The target is a bacterial protein containing a PIN domain, a fold often found in ribonucleases. The binder is a nanobody of 120 residues.

Target sequence: MYSFDASSMIHAWDNYPPENKHFDSLWEWFSNKMQSKEFVISKKAFEEVSHKIPECGTWLQDNNIKIYDLTSKSILRAKDIKALLGIIEEEYTKGVGENDLFIIAIAQELGTTLVTEEGRQGVLPALKSNYKIPAVCNMASVGVENCNFLNLLK

Starting nanobody: QVKLQQSGGGLVQPGGSLRLSCAASESVSNLVAMGWYRQAPGNQRELVATITPDVFEGYADSVKGRFTISRDNAKNTVYLQMNNLEPGDTAVYYCNLLVKIRPRIHYDYWGQGTQVTVSS

Predicted starting complex, target first:
């Protein structure tokens, strides 16, 4: 089961627009995976997509993507991840933001592979608050499998 | 400027096979799809086959199981293998490269066209 962040859905929508005939089979495949609940999204990621590209949000709803909201467990998981990164209060830096923490925490709770276009950090930043989504997911105490959109298609 | 040179095609009997080729004059950055379209007289141009740079393939229902798209990145070339050809496959075939310029803004490169005629 795979869950999407906003960057991965925006990447797909912008690079492979559904109105272009080249991508009819790609978006049919997406629709089938969403209807079978193999592809899901967190409410935080869905809201960000819908805000940035309303047409993409509408398409996801029309194709019945399963949307997972925050639970008390995922809120606690996000809080634990925030502490692991050394982020105090609202002192976010170049790394993950608050919505990213919730998206990661929901993927951790569900046991999904998180699909994200955020860059992999071959050399990790000195400050953990500068970790991007893949680096945070790869922390042993977080343990969220992750891939980018192109790897998902393979 | 990228130029697409098509080769292959011609006259073939029903049940026969042809292989179309389309070579780009240079490597194309921001390529998001490669494909083949066809146009029969009196019809609109229709997509026949497409492949993304990551080898995701798509086919028109009318050619599924008979046609295969492939590419050779080292030669900047896309191929269409057409098997078990039918008279209804008679058309001018055009290769197409789809390039992203900006988010949701794309540019099409077109080949010159290659006639395929399937006739007894």
């Amino acid at each position: 089961m795979y869950s999407f962040d906003a960057s991965s859905m925006i990447h797909a929508w912008d690079n492979y627009p559904p109105e272009n005939k080249h991508f009819d089979s790609l978006w049919e495949w997406f629709s089938n995976k969403m209807q079978s609940k193999e592809f899901v999204i967190s409410k935080k990621a869905f809201e960000e997509v819908s805000h940035k590209i309303p047409e993409c949000g509408t398409w996801l709803q029309d194709n019945n993507i399963k949307i997972y909201d925050l639970t008390s467990k995922s809120i606690l998981r996000a809080k634990d991840i925030k502490a692991l990164l050394g982020i105090i209060e609202e002192e976010y830096t170049k790394g993950v933001g608050e919505n990213d923490l919730f998206i990661i925490a929901i993927a951790q709770e569900l046991g999904t592979t998180l699909v994200t276009e955020e860059g992999r950090q071959g050399v990790l930043p000195a400050l953990k608050s500068n970790y991007k989504i893949p680096a945070v997911c790869n922390m042993a105490s977080v343990g969220v499998e992750n891939c980018n959109f192109l790897n998902l298609l393979k | 400027q990228v130029k697409l040179q098509q080769s292959g095609g011609g006259l073939v009997q029903p049940g026969g096979s042809l292989r179309l080729s389309c070579a780009a004059s240079e490597s194309v950055s921001n390529l998001v799809a490669m494909g083949w379209y066809r146009q029969a007289p009196g019809n609109q141009r229709e997509l026949v086959a497409t492949i993304t740079p990551d080898v995701f393939e798509g086919y028109a229902d009318s050619v599924k199981g008979r046609f295969t798209i492939s590419r050779d990145n080292a030669k900047n070339t896309v191929y269409l293998q057409m098997n078990n050809l039918e008279p209804g496959d008679t058309a001018v075939y055009y290769c197409n490269l789809l390039v992203k310029i900006r988010p949701r803004i794309h540019y099409d490169y077109w080949g010159q066209g290659t006639q395929v005629t399937v006739s007894s």

The site on the target runs from helical Trp13, Asp14 and Asn15, through a loop spanning Tyr16 to Asn20, into a helix carrying His22, Phe23, Ser25, Leu26 and Trp29. Leu150, Leu153 and Lys154 join it from the end of the chain. Numbering runs straight along each sequence, without an antibody numbering scheme.

Every structure and binding change here comes from computation, with no measurement to confirm it. Each design is compared with the running best, initially the starting nanobody.

The binder's Gly35, in CDR1, just grazes the target's His22. Is G35Q predicted to enhance affinity, reduce it or leave it alone? Reduce it, by a lot. The model cannot place this nanobody on the target with confidence. Glycine has no side chain, so glutamine probably claims space that His22 or neighboring binder residues need.

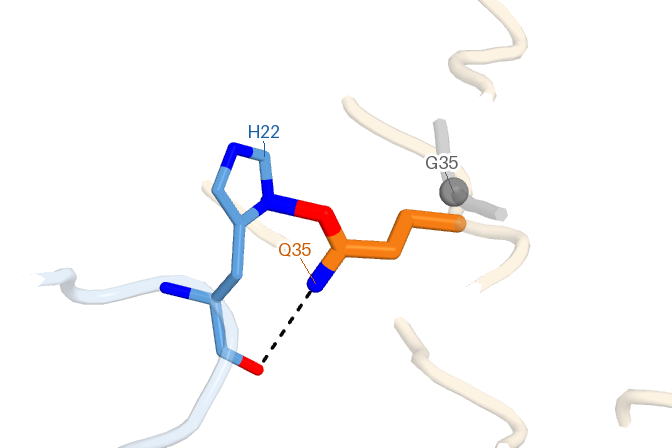
G35Q near the target's His22, with the old side chain in gray, the new one in orange and target residues in blue. Each close-up shows one of several predicted models, with close polar atoms joined by dashes; the text follows the consensus of the predictions, so the two can differ.

In the binder, CDR1's Ala33 rests against the target's His22 and Phe23, while CDR2's Thr50 touches His22 and hydrogen-bonds to it. Briefly, A33S+T50H and binding? Badly impaired, says the prediction, and no reliable complex emerges. Serine adds polarity beside an aromatic ring and histidine adds bulk beside His22, but this design cannot separate their effects.

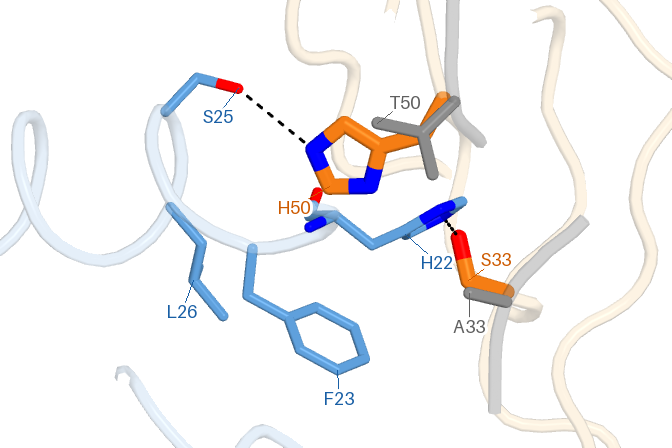
A33S+T50H with the target's His22, Phe23, Ser25 and Leu26.

Would T50K, which replaces that same His22 partner with lysine, hurt how the binder sticks? Yes, it's predicted to hurt severely, leaving the binding position uncertain. Threonine holds a hydroxyl close to the backbone, and a long, charged lysine is unlikely to reproduce that short reach.

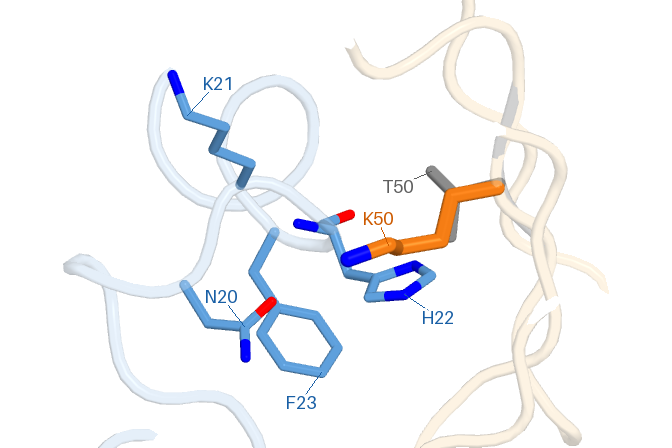
T50K overlaid on the running best's pose, near target residues Asn20 to Phe23.

The binder's Phe56, in CDR2, lies against the target's Ser25, Leu26 and Trp29. Does F56P improve binding? No, predicted binding gets much worse. Pro56 keeps no lasting contact with the target, although the binder's Val55 picks up Leu26. Losing the aromatic ring probably uncovers this largely greasy patch, and proline may also bend the loop.

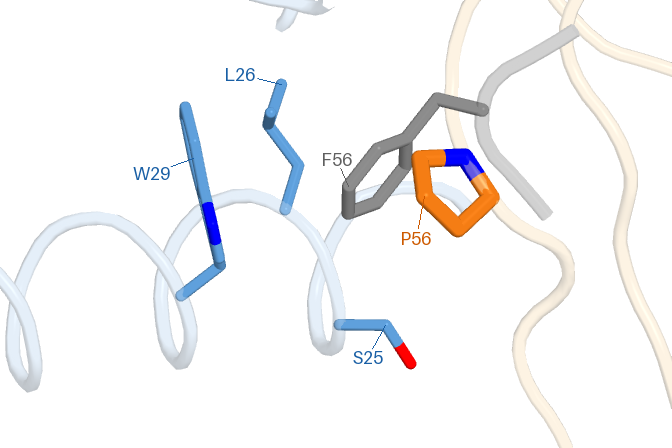
F56P beside the target's Ser25, Leu26 and Trp29.

Like Thr50, the binder's Leu98 in CDR3 touches the target's His22, and it also meets Phe23. Is T50I+L98H bad news? Yes, predicted binding suffers heavily, and the model settles on no convincing arrangement. Isoleucine lacks the hydroxyl that bonds to His22, while histidine puts a polar ring where leucine sat. Either or both could be responsible.

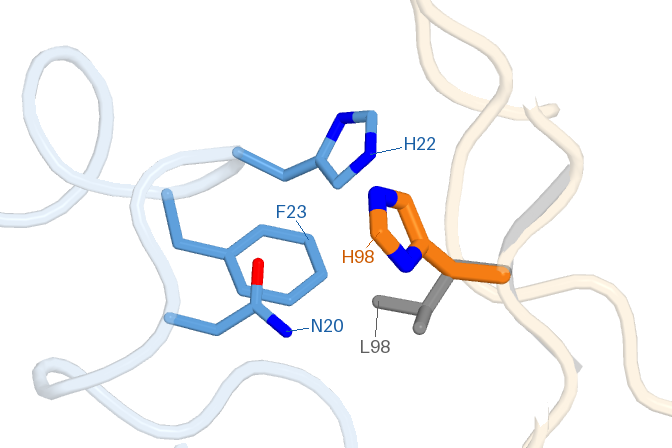
L98H from T50I+L98H, overlaid on the running best's pose near the target's Asn20, His22 and Phe23.

Glutamine, like the binder's Thr50 at His22, is uncharged and can form hydrogen bonds. How does T50Q compare with the running best? It falls far short in predicted affinity, with no dependable pose. Polarity alone seems insufficient. Every replacement tried here is larger than threonine, which suggests a snug space suited to a small hydroxyl-bearing side chain.

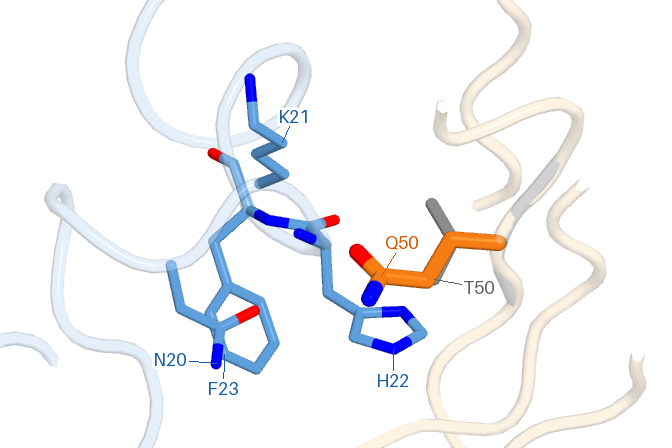
T50Q overlaid on the running best's pose, near target residues Asn20 to Phe23.

The binder's Arg104, in CDR3, leans on the target's Trp13 and Asp14, hydrogen-bonds to the Trp13 backbone and forms a salt bridge with Glu19. Its own backbone bonds to that of Asp14. Is R104Y expected to raise affinity, lower it or be neutral? Lower it sharply, and its docking is too uncertain to interpret. Tyrosine offers surface for packing but no positive charge for Glu19, a likely part of the cost.

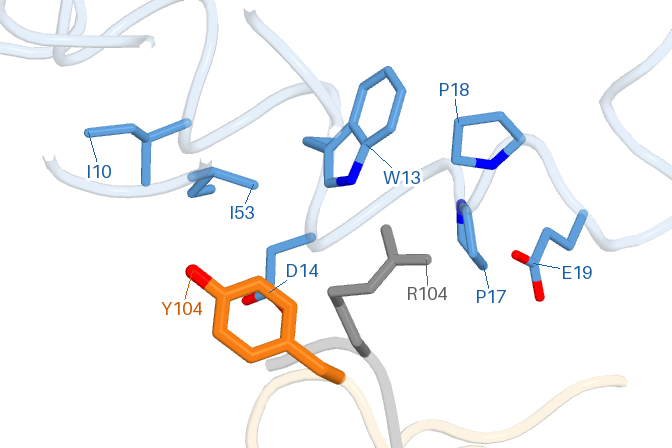
R104Y amid target residues including Trp13, Asp14, Pro17 and Glu19.

Over in CDR2, the binder's Asp54 touches the target's Leu150 and Lys154. What does D54Q do to binding? Essentially nothing, by prediction, so it is not kept. Gln54 still touches Leu150 and exchanges Lys154 for Leu153. The negative charge appears dispensable, even with a lysine nearby.

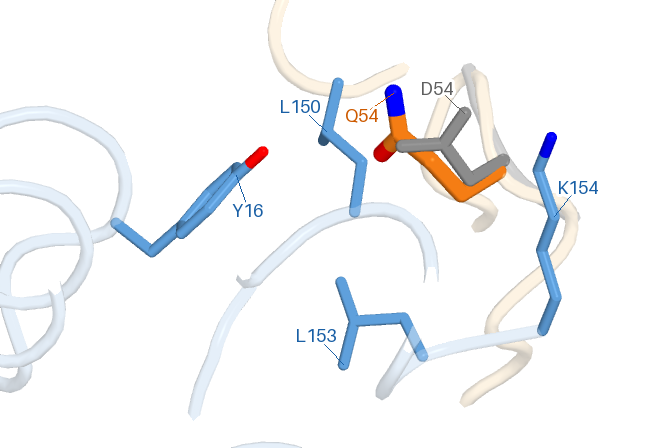
D54Q with the target's Tyr16, Leu150, Leu153 and Lys154.

Would R104K hurt, given that lysine keeps the charge with which the binder's Arg104 meets the target's Glu19? Yes, it's predicted to hurt greatly, and no trustworthy complex forms. Charge is apparently only part of the job. Arginine's longer reach and flat, branched tip probably let it engage Glu19 and the Trp13 backbone together.

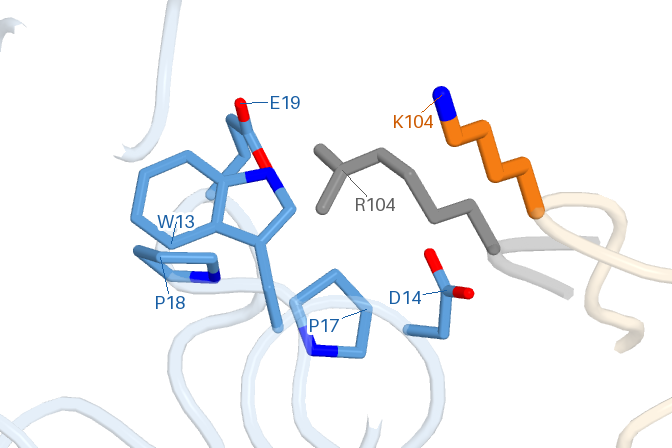
R104K with the target's Trp13, Asp14, Pro17, Pro18 and Glu19.

The binder's Tyr59, in CDR2, only brushes the target's Ser25. Does Y59F improve binding? No, predicted binding is worse. Phe59 brushes Ser25 just as lightly, and the binder's framework Tyr37 gains contact with His22. These contacts don't explain the loss.

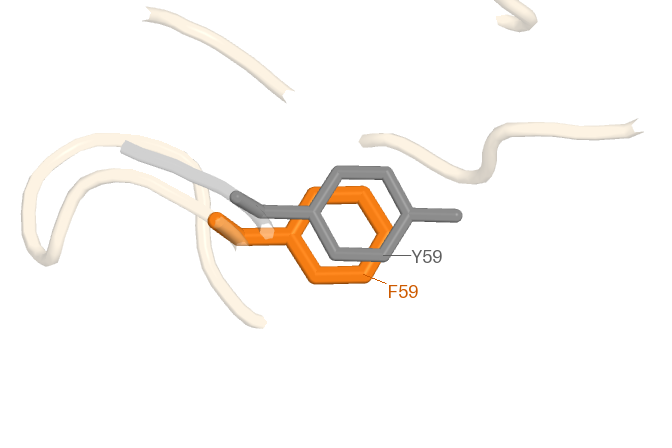
Y59F, with no target residue close enough to be drawn.

In CDR3, the binder's Lys100 touches and hydrogen-bonds to the target's Asn15, near Arg104's hold on Trp13, Asp14 and Glu19. Should we worry about K100H+R104H? Yes, predicted binding drops steeply and the model loses confidence in the pose. Histidine is shorter than either original and mostly uncharged. The other Arg104 swaps suggest that losing arginine could be enough, so Lys100's importance remains open.

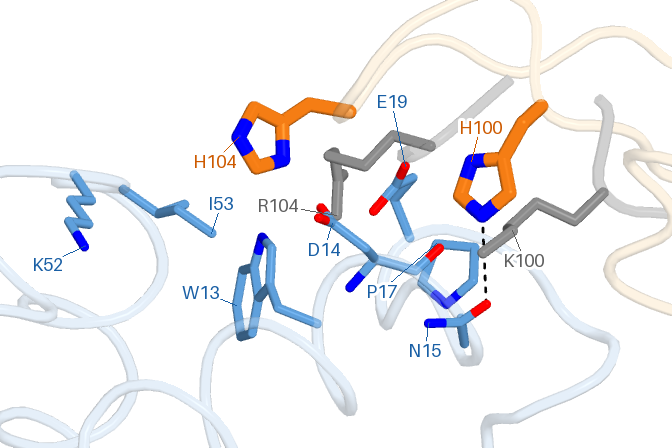
K100H+R104H near target residues including Trp13, Asp14, Asn15 and Glu19.

The binder's Asp54 sits against the target's Leu150 and Lys154, while its CDR2 neighbor Glu57 has no consistent target contact. How does D54G+E57T measure up? It outperforms the running best in the prediction and takes its place, so both swaps carry forward. Gly54 only skims Leu150, Leu153 and Lys154, and Thr57 skims Ser25. Such faint contacts hardly explain the gain. Shedding negative charge or freeing the loop might help, though D54Q removed a charge without benefit, and neither swap can take sole credit.

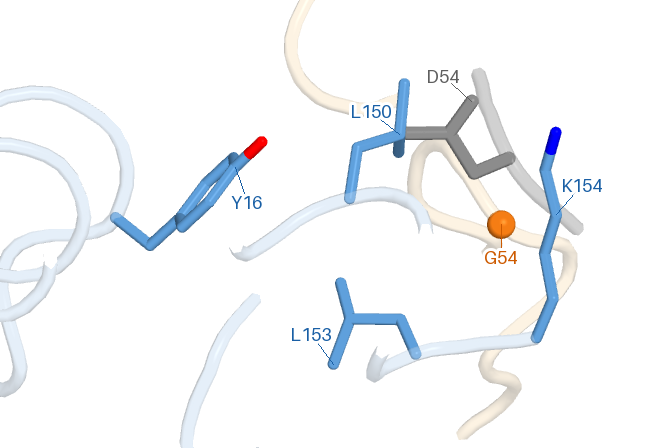
D54G from D54G+E57T, with the target's Tyr16, Leu150, Leu153 and Lys154.

The binder's Pro53, also in CDR2, makes glancing contact with the target's Tyr16, Leu150 and Leu153. Is P53D predicted to strengthen binding, weaken it or neither? Strengthen it, and the swap joins the running best. Asp53 hydrogen-bonds to Tyr16 and settles against both Tyr16 and Leu150. The likely benefit is a polar partner for the tyrosine, which proline's side chain cannot provide, along with closer packing.

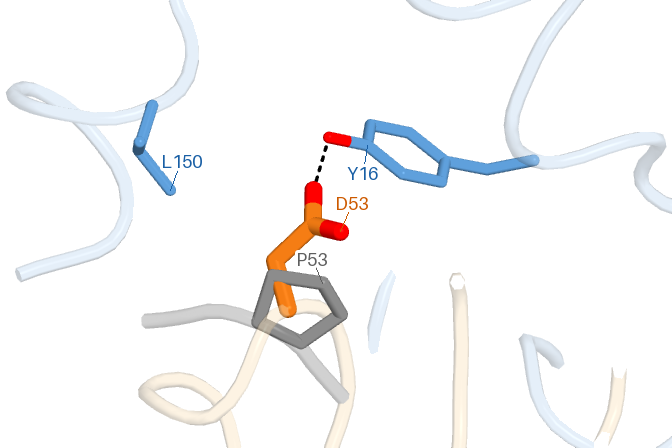
P53D beside the target's Tyr16 and Leu150.

Back at the binder's Gly35, which barely reaches the target's His22, what about G35R? Predicted binding is greatly impaired, with no credible placement on the target. Arginine and glutamine differ in charge but are both long, so lack of room is the simplest explanation.

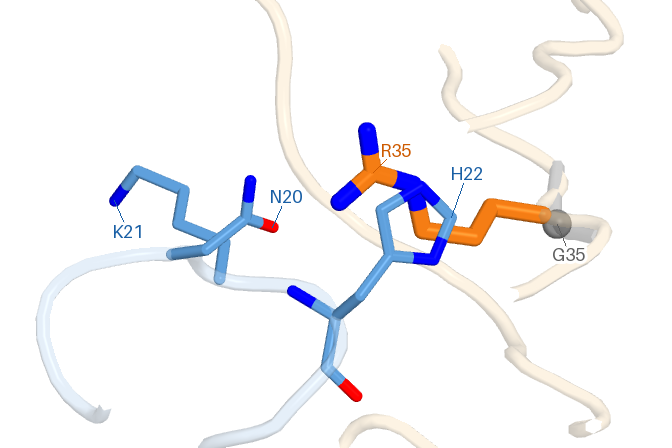
G35R overlaid on the running best's pose, near the target's Asn20, Lys21 and His22.

The binder's Thr52, in CDR2, nestles against the target's Tyr16, Phe23 and Leu26. Would T52I hurt? No, it should help, according to the prediction, and it enters the running best. Ile52 touches the same residues, while elsewhere the binder's Tyr37 gains His22 and Ala33 loses Phe23. Isoleucine keeps threonine's branched shape but is larger and wholly nonpolar, which probably suits these aromatic and aliphatic neighbors.

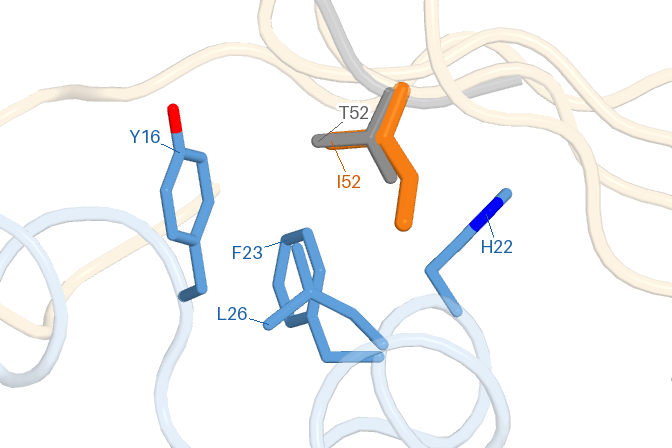
T52I with the target's Tyr16, His22, Phe23 and Leu26.

The binder's Leu98 lies against the target's His22 and Phe23. Does L98Q improve binding? No, it's predicted to be roughly neutral, and leucine stays. Gln98 keeps both contacts and adds a hydrogen bond to Asn20. The binder's Tyr37 now bonds to His22, and Arg104 gains contact with Pro17 and a salt bridge to the target's Glu55. However, the binder's Ala33 leaves His22, Leu47 leaves Lys21, and Asn96 loses its bond to His22. The gains and losses seem to cancel.

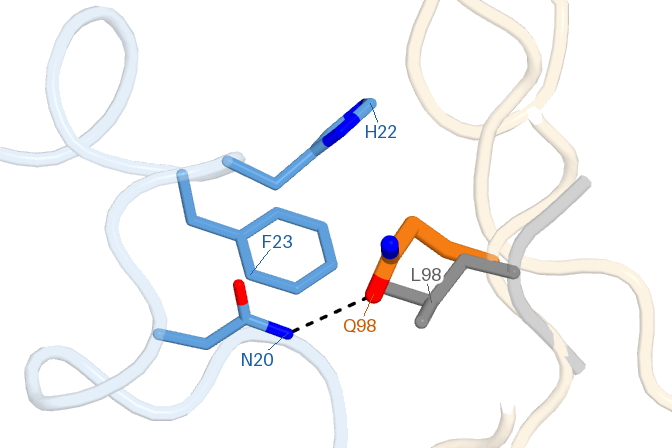
L98Q with the target's Asn20, His22 and Phe23.

The binder's Asp53 bonds to the target's Tyr16 and touches Leu150, while Asn96 in CDR3 hydrogen-bonds to His22. Is D53W+N96Y bad news? Yes, predicted binding suffers badly. Trp53 retains aspartate's contacts, including a bond to Tyr16, but Tyr96 merely rests on His22. The binder's Tyr37 and Asp108 form bonds to His22 and His106 reaches Phe23, while Ala33 loses His22 and Leu47 loses both Lys21 and His22. That reshuffling suggests tyrosine crowds the histidine, although the swaps are not tested separately.

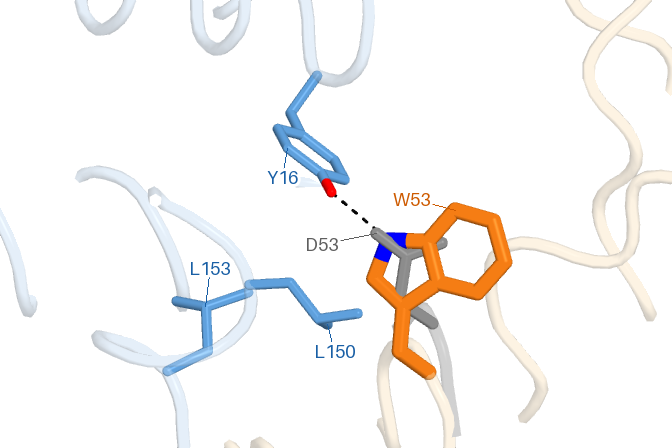
D53W from D53W+N96Y, with the target's Tyr16, Leu150 and Leu153.

The best design overall carries T52I+P53D+D54G+E57T, all in CDR2. Its predicted binding is far better than the starting nanobody's, and its interface is modelled with confidence.

Final nanobody: QVKLQQSGGGLVQPGGSLRLSCAASESVSNLVAMGWYRQAPGNQRELVATIIDGVFTGYADSVKGRFTISRDNAKNTVYLQMNNLEPGDTAVYYCNLLVKIRPRIHYDYWGQGTQVTVSS

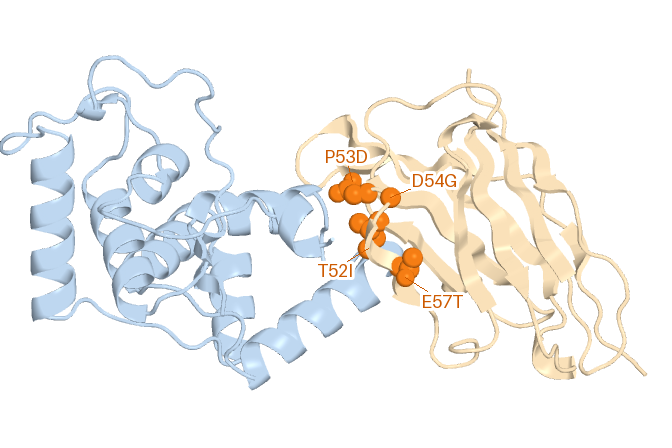
The final complex, with the target in pale blue, the binder in pale orange and the side chains that differ from the start as orange spheres.

So what does this target want? The predictions favor a close fit around its His22, with the binder's Gly35 leaving room and Thr50 supplying a compact hydrogen-bonding partner. Asn96 also bonds there and is best left alone on the limited evidence, while position 98 accepts leucine or glutamine. For the target's Trp13, Asp14 and Glu19, they favor arginine at binder position 104, where even lysine is a poor substitute.

In CDR2, the predictions favor nonpolar Ile52 against the target's Tyr16, Phe23 and Leu26, hydrogen-bonding Asp53 at Tyr16, and aromatic Phe56 over Leu26 and Trp29. Gly54 and Thr57 are supported as a pair. What they discourage is extra bulk at binder positions 35 and 50, proline at 56, removing Tyr59's hydroxyl, and giving up Arg104.